# Designing a nanobody against S-adenosylmethionine decarboxylase proenzyme

The target is S-adenosylmethionine decarboxylase proenzyme from the Microgenomates group.

Target sequence: MTSTLIINQFAALIKLDKNFPENLSRLKEKGDAIIEKLGLTVVGQNHFEFTPQGITLAYILSQSHLVLHTWPELNVLHVDLMTCVPLEKDKVEGILRQVFVEEKIVEFNFKEV

Starting nanobody, numbered sequentially rather than by an antibody scheme: QVQLVESGGGLVRTGGSLRLSCAASGSVDSSNSYKWYRQAPGLQREWIATITSEGEAFYASSVEGRFTGSRENEETVYLYLNNLEPEDTAVYYCEVYLRKTKEDYWGQGTQVTVSS

In silico complex, binder last:
């Protein structure tokens, strides 16, 4: 049986109203929740905290990656997800909306690449 | 091209129920997913439900437990509105996402009015 490599890639630009995850601990809570709800496995992670502000948090997942980047001064964060596991755009969107429900999403631009 | 037609709206008393339908025509298939939105007068359009291609449903916290989305087939989805309150008064819209073309299409909406 011949298998075809399928890569699913998604990008979200999200503006929040309150409780922006400004520090690494808060951002890790969000990243961990996304990964858990998608049923993916973390095999590594790293981050960088920018001056004066902003964080890039990168997860290496089994056959996948998730990267979060923040602009606290704009209340904006970016989510980049690439996976070889089949994931539907609207399922990923539903999970993102659930993870950020307490922060009150005010703008949400989400695309399947 | 895809056209969407919402139906099933109307006037209902507080505590009542309605079933909204969204019927798609044109180039839809089993990979497409659907969303429900609503817009009350003077407010921004609010996402309320997502129904994936496999029938999995996600809800906004404002309607969770009261509204139920379901998918009959690749062309038809429903939204069951239960325990309606006056605050649920809005025009309800359906959106379909075409996975093959990565395009979104919207219906023209159906009015739901909940009286006291």
């Amino acid at each position: 049986m011949t298998s075809t490599l399928i890569i699913n890639q998604f990008a979200a630009l999200i503006k929040l109203d309150k409780n922006f995850p400004e520090n690494l601990s808060r951002l890790k809570e969000k990243g961990d929740a996304i990964i858990e709800k998608l049923g993916l496995t973390v095999v590594g992670q790293n981050h960088f905290e920018f001056t004066p502000q902003g964080i890039t948090l990168a997860y290496i997942l089994s056959q996948s990656h998730l990267v979060l980047h923040t602009w606290p001064e704009l209340n904006v964060l970016h989510v980049d997800l690439m996976t070889c596991v089949p994931l539907e755009k609207d399922k990923v969107e539903g999970i993102l909306r659930q993870v950020f429900v307490e922060e009150k999403i005010v703008e949400f631009n989400f695309k399947e690449v | 091209q895809v056209q969407l037609v919402e139906s099933g709206g109307g006037l209902v008393r507080t505590g009542g129920s309605l079933r909204l339908s969204c019927a798609a025509s044109g180039s839809v298939d089993s990979s497409n997913s659907y969303k429900w939105y609503r817009q009350a007068p003077g407010l921004q359009r609010e996402w309320i439900a997502t129904i994936t291609s496999e029938g999995e449903a996600f809800y906004a916290s404002s309607v969770e437990g009261r509204f139920t989305g379901s998918r009959e087939n690749e062309e038809t989805v429903y939204l069951y509105l239960n325990n309606l309150e006056p605050e649920d008064t809005a025009v309800y819209y359906c959106e379909v996402y075409l996975r093959k073309t990565k395009e979104d299409y919207w219906g023209q909406g159906t009015q739901v009015t909940v009286s006291s």

Every structure and outcome here is a computational prediction, unconfirmed by experiment.

## Contacts across the binding loops

Problem: The first round makes the substitution Phe58Glu in the binder's CDR2 loop. The phenylalanine lies against a target helix at Lys91, Gly94, Ile95 and Gln98. What does glutamate do there?

Solution: The variant ranks far worse than the starting design, and the prediction cannot place it reliably. A charged group is probably a poor replacement for a ring covering nonpolar surface.

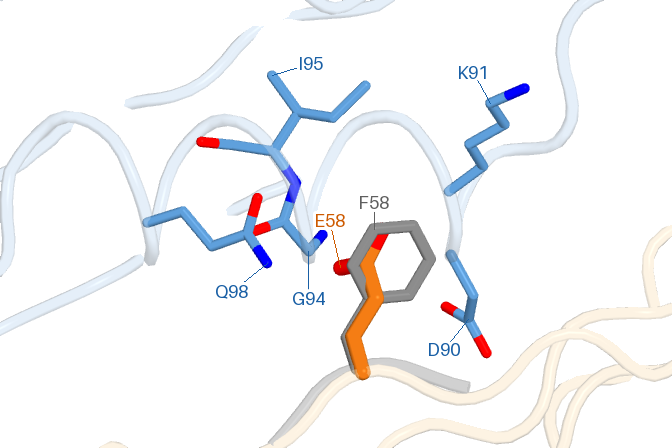
Phe58Glu, laid onto the earlier pose near target Lys91, Gly94, Ile95 and Gln98, with the old side chain gray, the new one orange and target residues blue. In every panel, a dashed line is a polar contact in that particular model; the text follows the consensus of the predictions, so the two can differ.

Problem: Binder Thr52 in CDR2 touches target Glu88 and Lys91. Binder Arg99 in CDR3 hydrogen-bonds to target Asn8 and forms a salt bridge with target Glu112. How do Thr52Tyr and Arg99Phe fare together?

Solution: The modelled interface deteriorates sharply, leaving no trustworthy arrangement. Added bulk or lost polar contacts could be responsible, but neither substitution can be singled out.

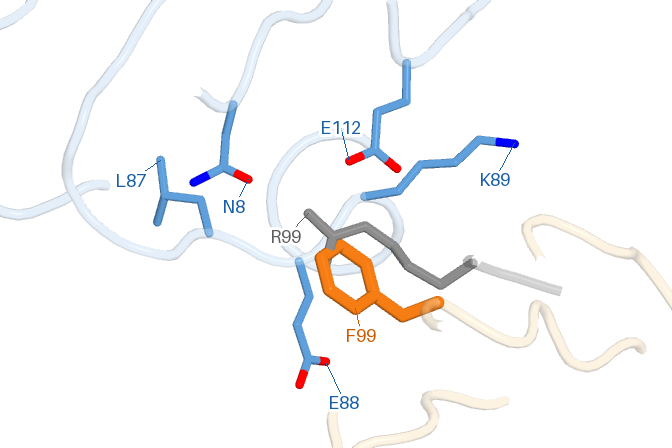
Arg99Phe beside target Asn8, Glu88, Lys89 and Glu112.

Problem: In CDR1, binder Ser33 sits against target Asp90 and hydrogen-bonds to it. What follows from Ser33Thr?

Solution: It is expected to hurt greatly, and the binder's position becomes uncertain. Threonine keeps the hydroxyl, so its extra methyl may crowd the site or turn that hydroxyl away.

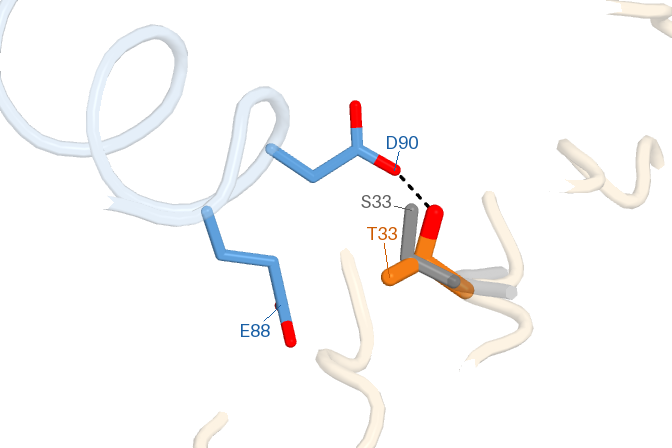
Ser33Thr with target Glu88 and Asp90.

Problem: In CDR3, binder Tyr97 rests on target Lys89 and hydrogen-bonds to target Glu112. How does Tyr97Leu compare?

Solution: It underperforms badly in silico, with no dependable placement. Leucine lacks both the flat ring and the hydroxyl, and either loss might matter.

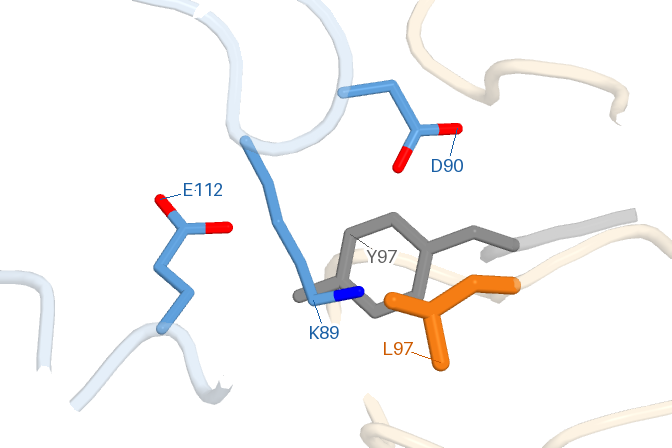
Tyr97Leu, overlaid on the earlier pose, with target Lys89, Asp90 and Glu112.

Problem: Still on the starting design, Arg99Gln replaces the binder arginine that reaches target Asn8 and Glu112. What does a shorter, neutral side chain do?

Solution: It ranks better and becomes the best design so far. Binder Gln99 leans on target Glu88 and hydrogen-bonds to the backbone of target Lys89. Binder Lys102 gains a salt bridge to target Glu112, while binder Phe58 loses contact with target Lys91. The benefit may come from adding a backbone bond while a neighbour takes over the charge pairing.

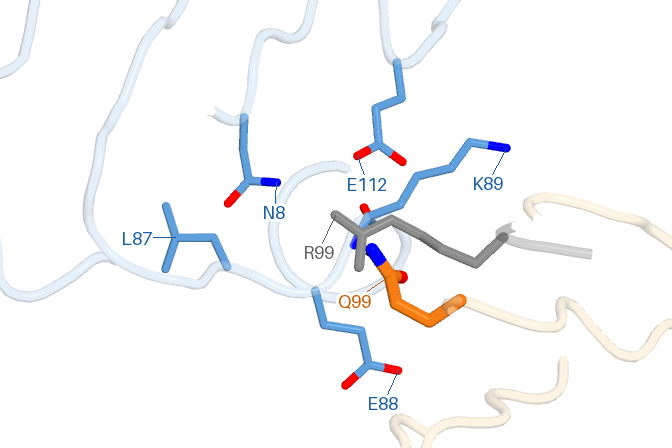
Arg99Gln among target Asn8, Glu88, Lys89 and Glu112.

## Around target Asp90 and Lys91

Problem: With Gln99 carried forward, binder Ser33 hydrogen-bonds to both Glu88 and Asp90 of the target. What is the effect of Ser33Phe?

Solution: It is expected to reduce affinity greatly, and no convincing complex emerges. Phenylalanine cannot donate those hydrogen bonds and is probably too large for the space.

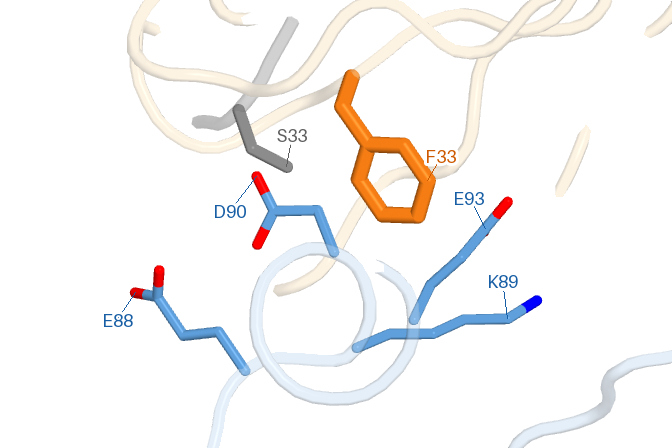
Ser33Phe near target Glu88, Lys89, Asp90 and Glu93.

Problem: Ser33Asn swaps the same binder hydroxyl, which contacts target Glu88 and Asp90, for an amide. How does that rank?

Solution: It ranks far worse, and its placement is unresolved. Asparagine can donate hydrogen bonds, which suggests that size and geometry matter here as well as polarity.

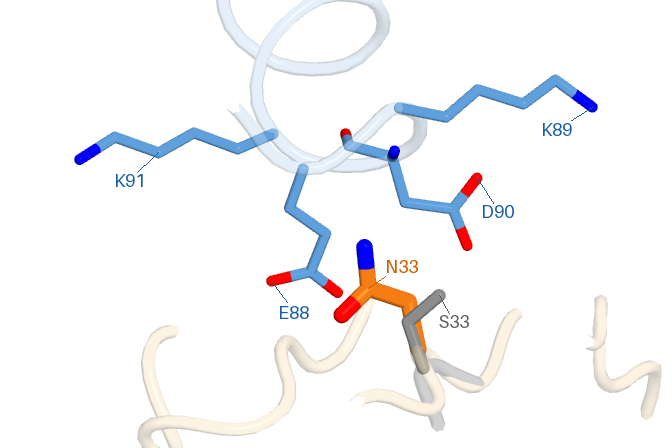
Ser33Asn, superimposed on the earlier pose, with target Glu88, Lys89, Asp90 and Lys91.

Problem: Binder Tyr34 only grazes target Asp90, while binder Glu56 lies against target Lys91 in a salt bridge. What happens with Tyr34Arg plus Glu56Arg?

Solution: The pair underperforms heavily in silico and yields no reliable contacts. Repulsion between binder Arg56 and target Lys91 is plausible, though losing the tyrosine could also disturb the nanobody.

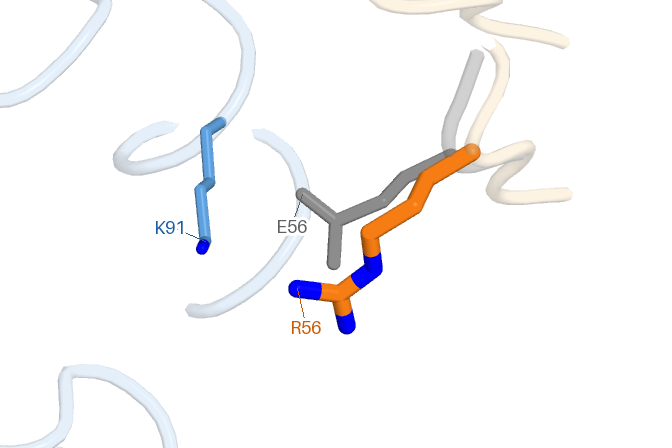
Glu56Arg, laid onto the earlier pose, with target Lys91.

## CDR2 and the target helix

Problem: Ser33Ala removes the binder hydroxyl that bonds to target Glu88 and Asp90. Phe58Val replaces the binder ring over target Gly94, Ile95 and Gln98. How do they fare together?

Solution: The modelled interface deteriorates severely and no longer has a clear orientation. Lost hydrogen bonds, reduced helix coverage or both may be to blame.

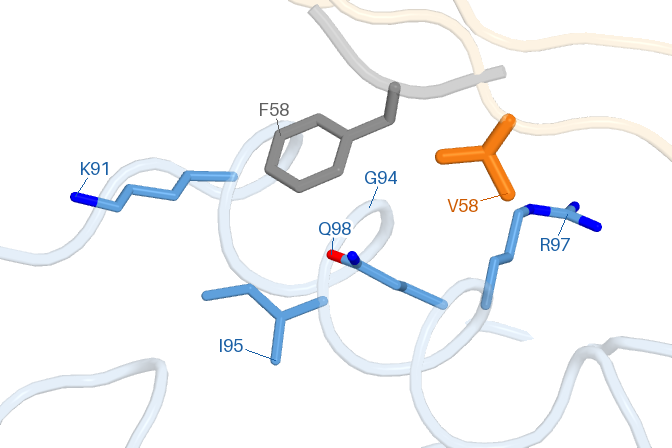
Phe58Val with target Gly94, Ile95, Arg97 and Gln98.

Problem: Phe58Tyr adds a hydroxyl to the binder ring covering target Gly94, Ile95 and Gln98. What difference does it make?

Solution: The design ranks worse, although tyrosine touches the same residues. The contacts do not explain the decline.

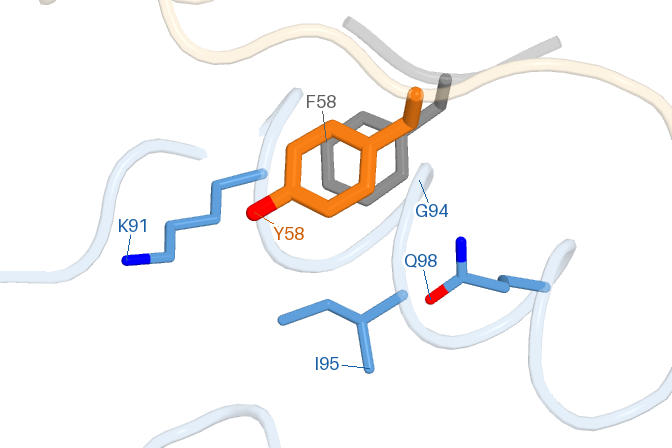
Phe58Tyr against target Lys91, Gly94, Ile95 and Gln98.

Problem: Binder Thr52 now rests on target Lys91. What comes of introducing a negative charge with Thr52Glu?

Solution: This is expected to hurt a great deal, and the prediction finds no credible fit. Glutamate could pair with the lysine, but target Glu88 and Asp90 are nearby and may repel it. Its length may also be hard to accommodate.

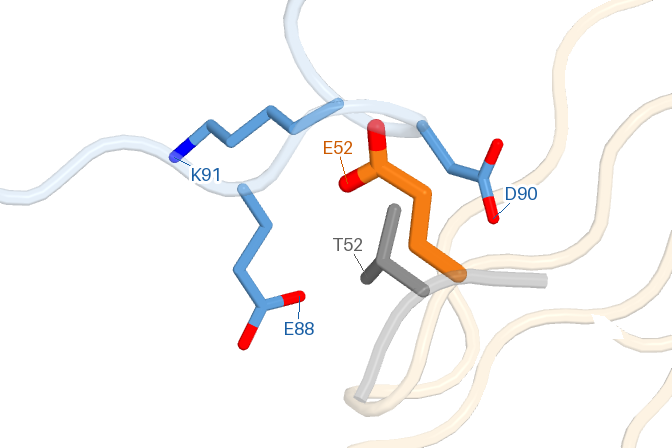
Thr52Glu near target Glu88, Asp90 and Lys91.

Problem: Binder Glu56 pairs with target Lys91, and binder Phe58 covers target Gly94, Ile95 and Gln98. How does Glu56Gln with Phe58Leu perform?

Solution: It ranks far worse, with a structure too uncertain to read. Giving up a charge pair and an aromatic ring together is the likely cause, but their shares cannot be separated.

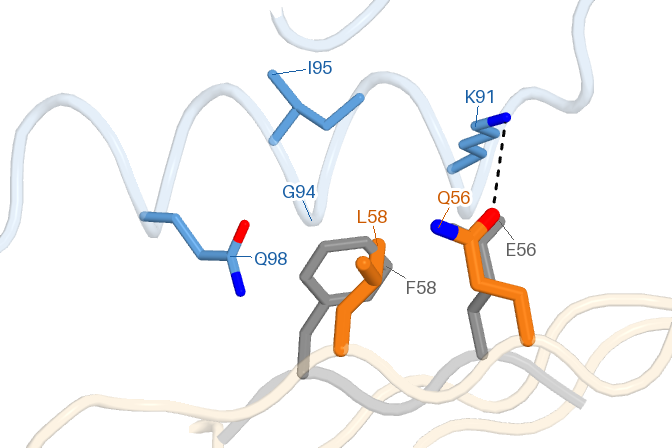
Phe58Leu and Glu56Gln with target Lys91, Gly94, Ile95 and Gln98.

## From target Glu88 to the C-terminus

Problem: Binder Gln99 touches target Glu88 and hydrogen-bonds to the backbone of target Lys89. What does the similarly shaped Gln99Glu do?

Solution: It underperforms in silico. Glutamate only brushes those residues, and the hydrogen bond is gone. It lacks glutamine's donor group and is probably repelled by target Glu88.

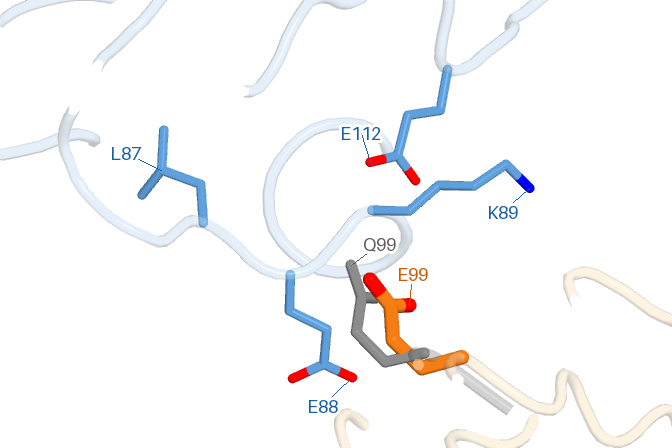
Gln99Glu beside target Leu87, Glu88, Lys89 and Glu112.

Problem: Binder Ala57, in CDR2, makes no consistent contact with the target. What is the result of Ala57Thr?

Solution: The modelled interface improves, and Thr57 joins Gln99 in the best design so far. Threonine has no persistent target contact either, and binder Ser33 loses its hydrogen bond to target Glu88. The contacts leave the gain unexplained, although an effect on the shape of CDR2 is possible.

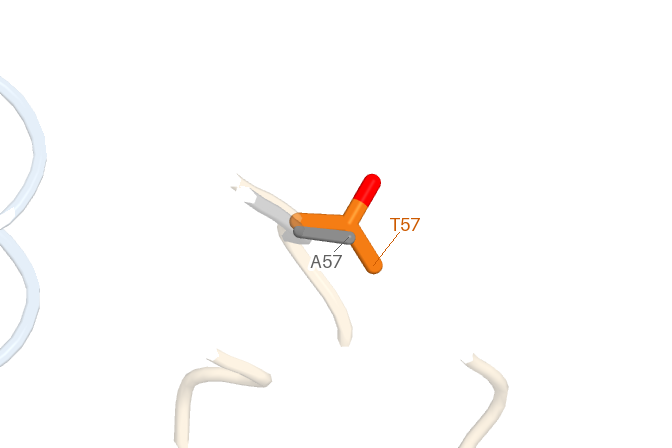
Ala57Thr, with no target residue close enough to draw.

Problem: Binder Ser53 holds target Glu88 through backbone and side-chain hydrogen bonds, and binder Phe58 still covers target Gly94, Ile95 and Gln98. What do Ser53Ile and Phe58Asp do together?

Solution: They are expected to reduce affinity sharply, and the binder cannot be positioned with any certainty. A hydrophobic group facing an acid and an acid facing nonpolar surface could each be costly.

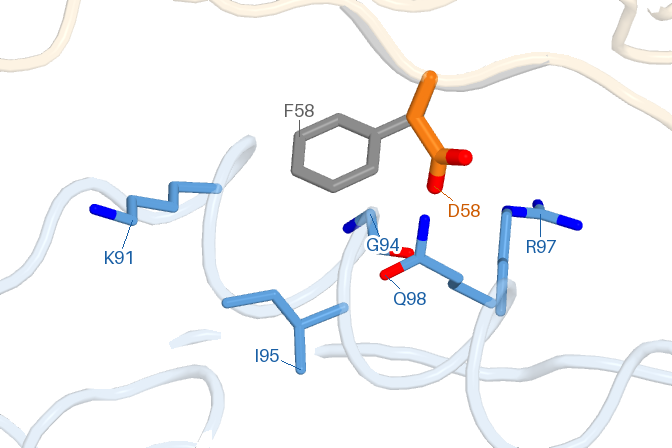
Phe58Asp, overlaid on the earlier pose, with target Lys91, Gly94, Ile95 and Gln98.

Problem: In the best design so far, binder Thr50 only skims target Asp90, and binder Lys102 has just marginal contact with target Glu112 and Val113. How do Thr50Ala and Lys102Arg fare?

Solution: The pair outperforms that design in silico, and both are kept. Binder Arg102 settles against target Glu112, forms a salt bridge with it and hydrogen-bonds to the backbone of target Val113. Binder Ala50 remains in faint contact with target Asp90.

Elsewhere, binder Lys35 now rests on target Asp90 and is no longer close to the like charge of target Lys89. Binder Phe58 regains target Lys91, while binder Glu56 stops lying against that lysine but keeps its salt bridge. Arginine's reach and the room left by alanine may both contribute, as neither is tested alone.

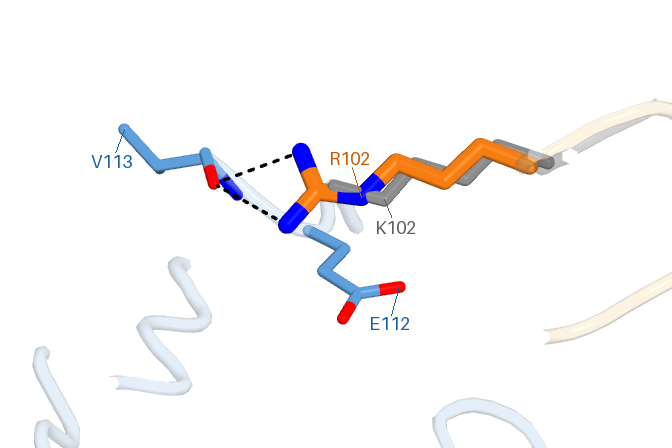
Lys102Arg with target Glu112 and Val113.

## The whole interface

The overall best design carries Thr50Ala, Ala57Thr, Arg99Gln and Lys102Arg. It ranks far better than the start, and its interface is predicted with confidence.

Final sequence: QVQLVESGGGLVRTGGSLRLSCAASGSVDSSNSYKWYRQAPGLQREWIAAITSEGETFYASSVEGRFTGSRENEETVYLYLNNLEPEDTAVYYCEVYLQKTREDYWGQGTQVTVSS

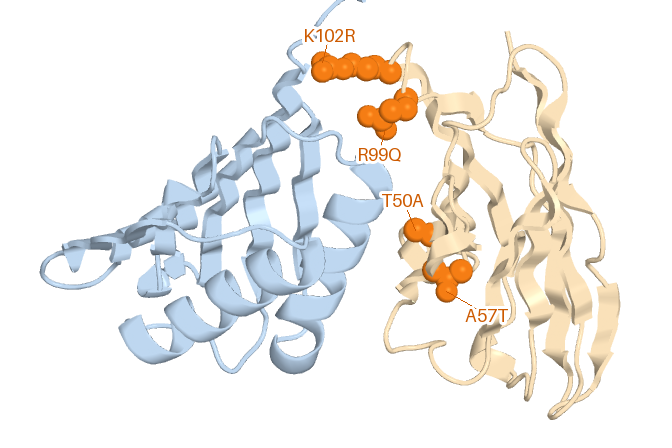
The final complex, with the target pale blue, the binder pale orange and side chains that differ from the start as orange spheres.

The predictions favor a binder that covers the target helix at Lys91, Gly94 and Ile95 with Phe58 and surrounds that patch with well-matched polar groups. Small hydroxyl side chains suit the nearby acids: binder Ser33 meets target Asp90, and binder Ser53 meets target Glu88. Binder Thr52 and Glu56 offer target Lys91 a compact neighbour and an opposite charge. Binder Lys35 pairs with target Asp90 and Glu93, and binder Trp47 rests on target Arg97, though neither binder position is varied.

Toward the target's C-terminal Glu112 and Val113, the predictions favor binder Tyr97 and a long, positive Arg102, the latter tested only alongside Ala50. They also prefer threonine at binder position 57 and neutral glutamine at 99, although neither is among the final design's main contacts.

On the binder, the modelled results argue against enlarging Ser33, putting glutamate at 52, 58 or 99, trading Tyr97 for leucine, or replacing Phe58, even with tyrosine.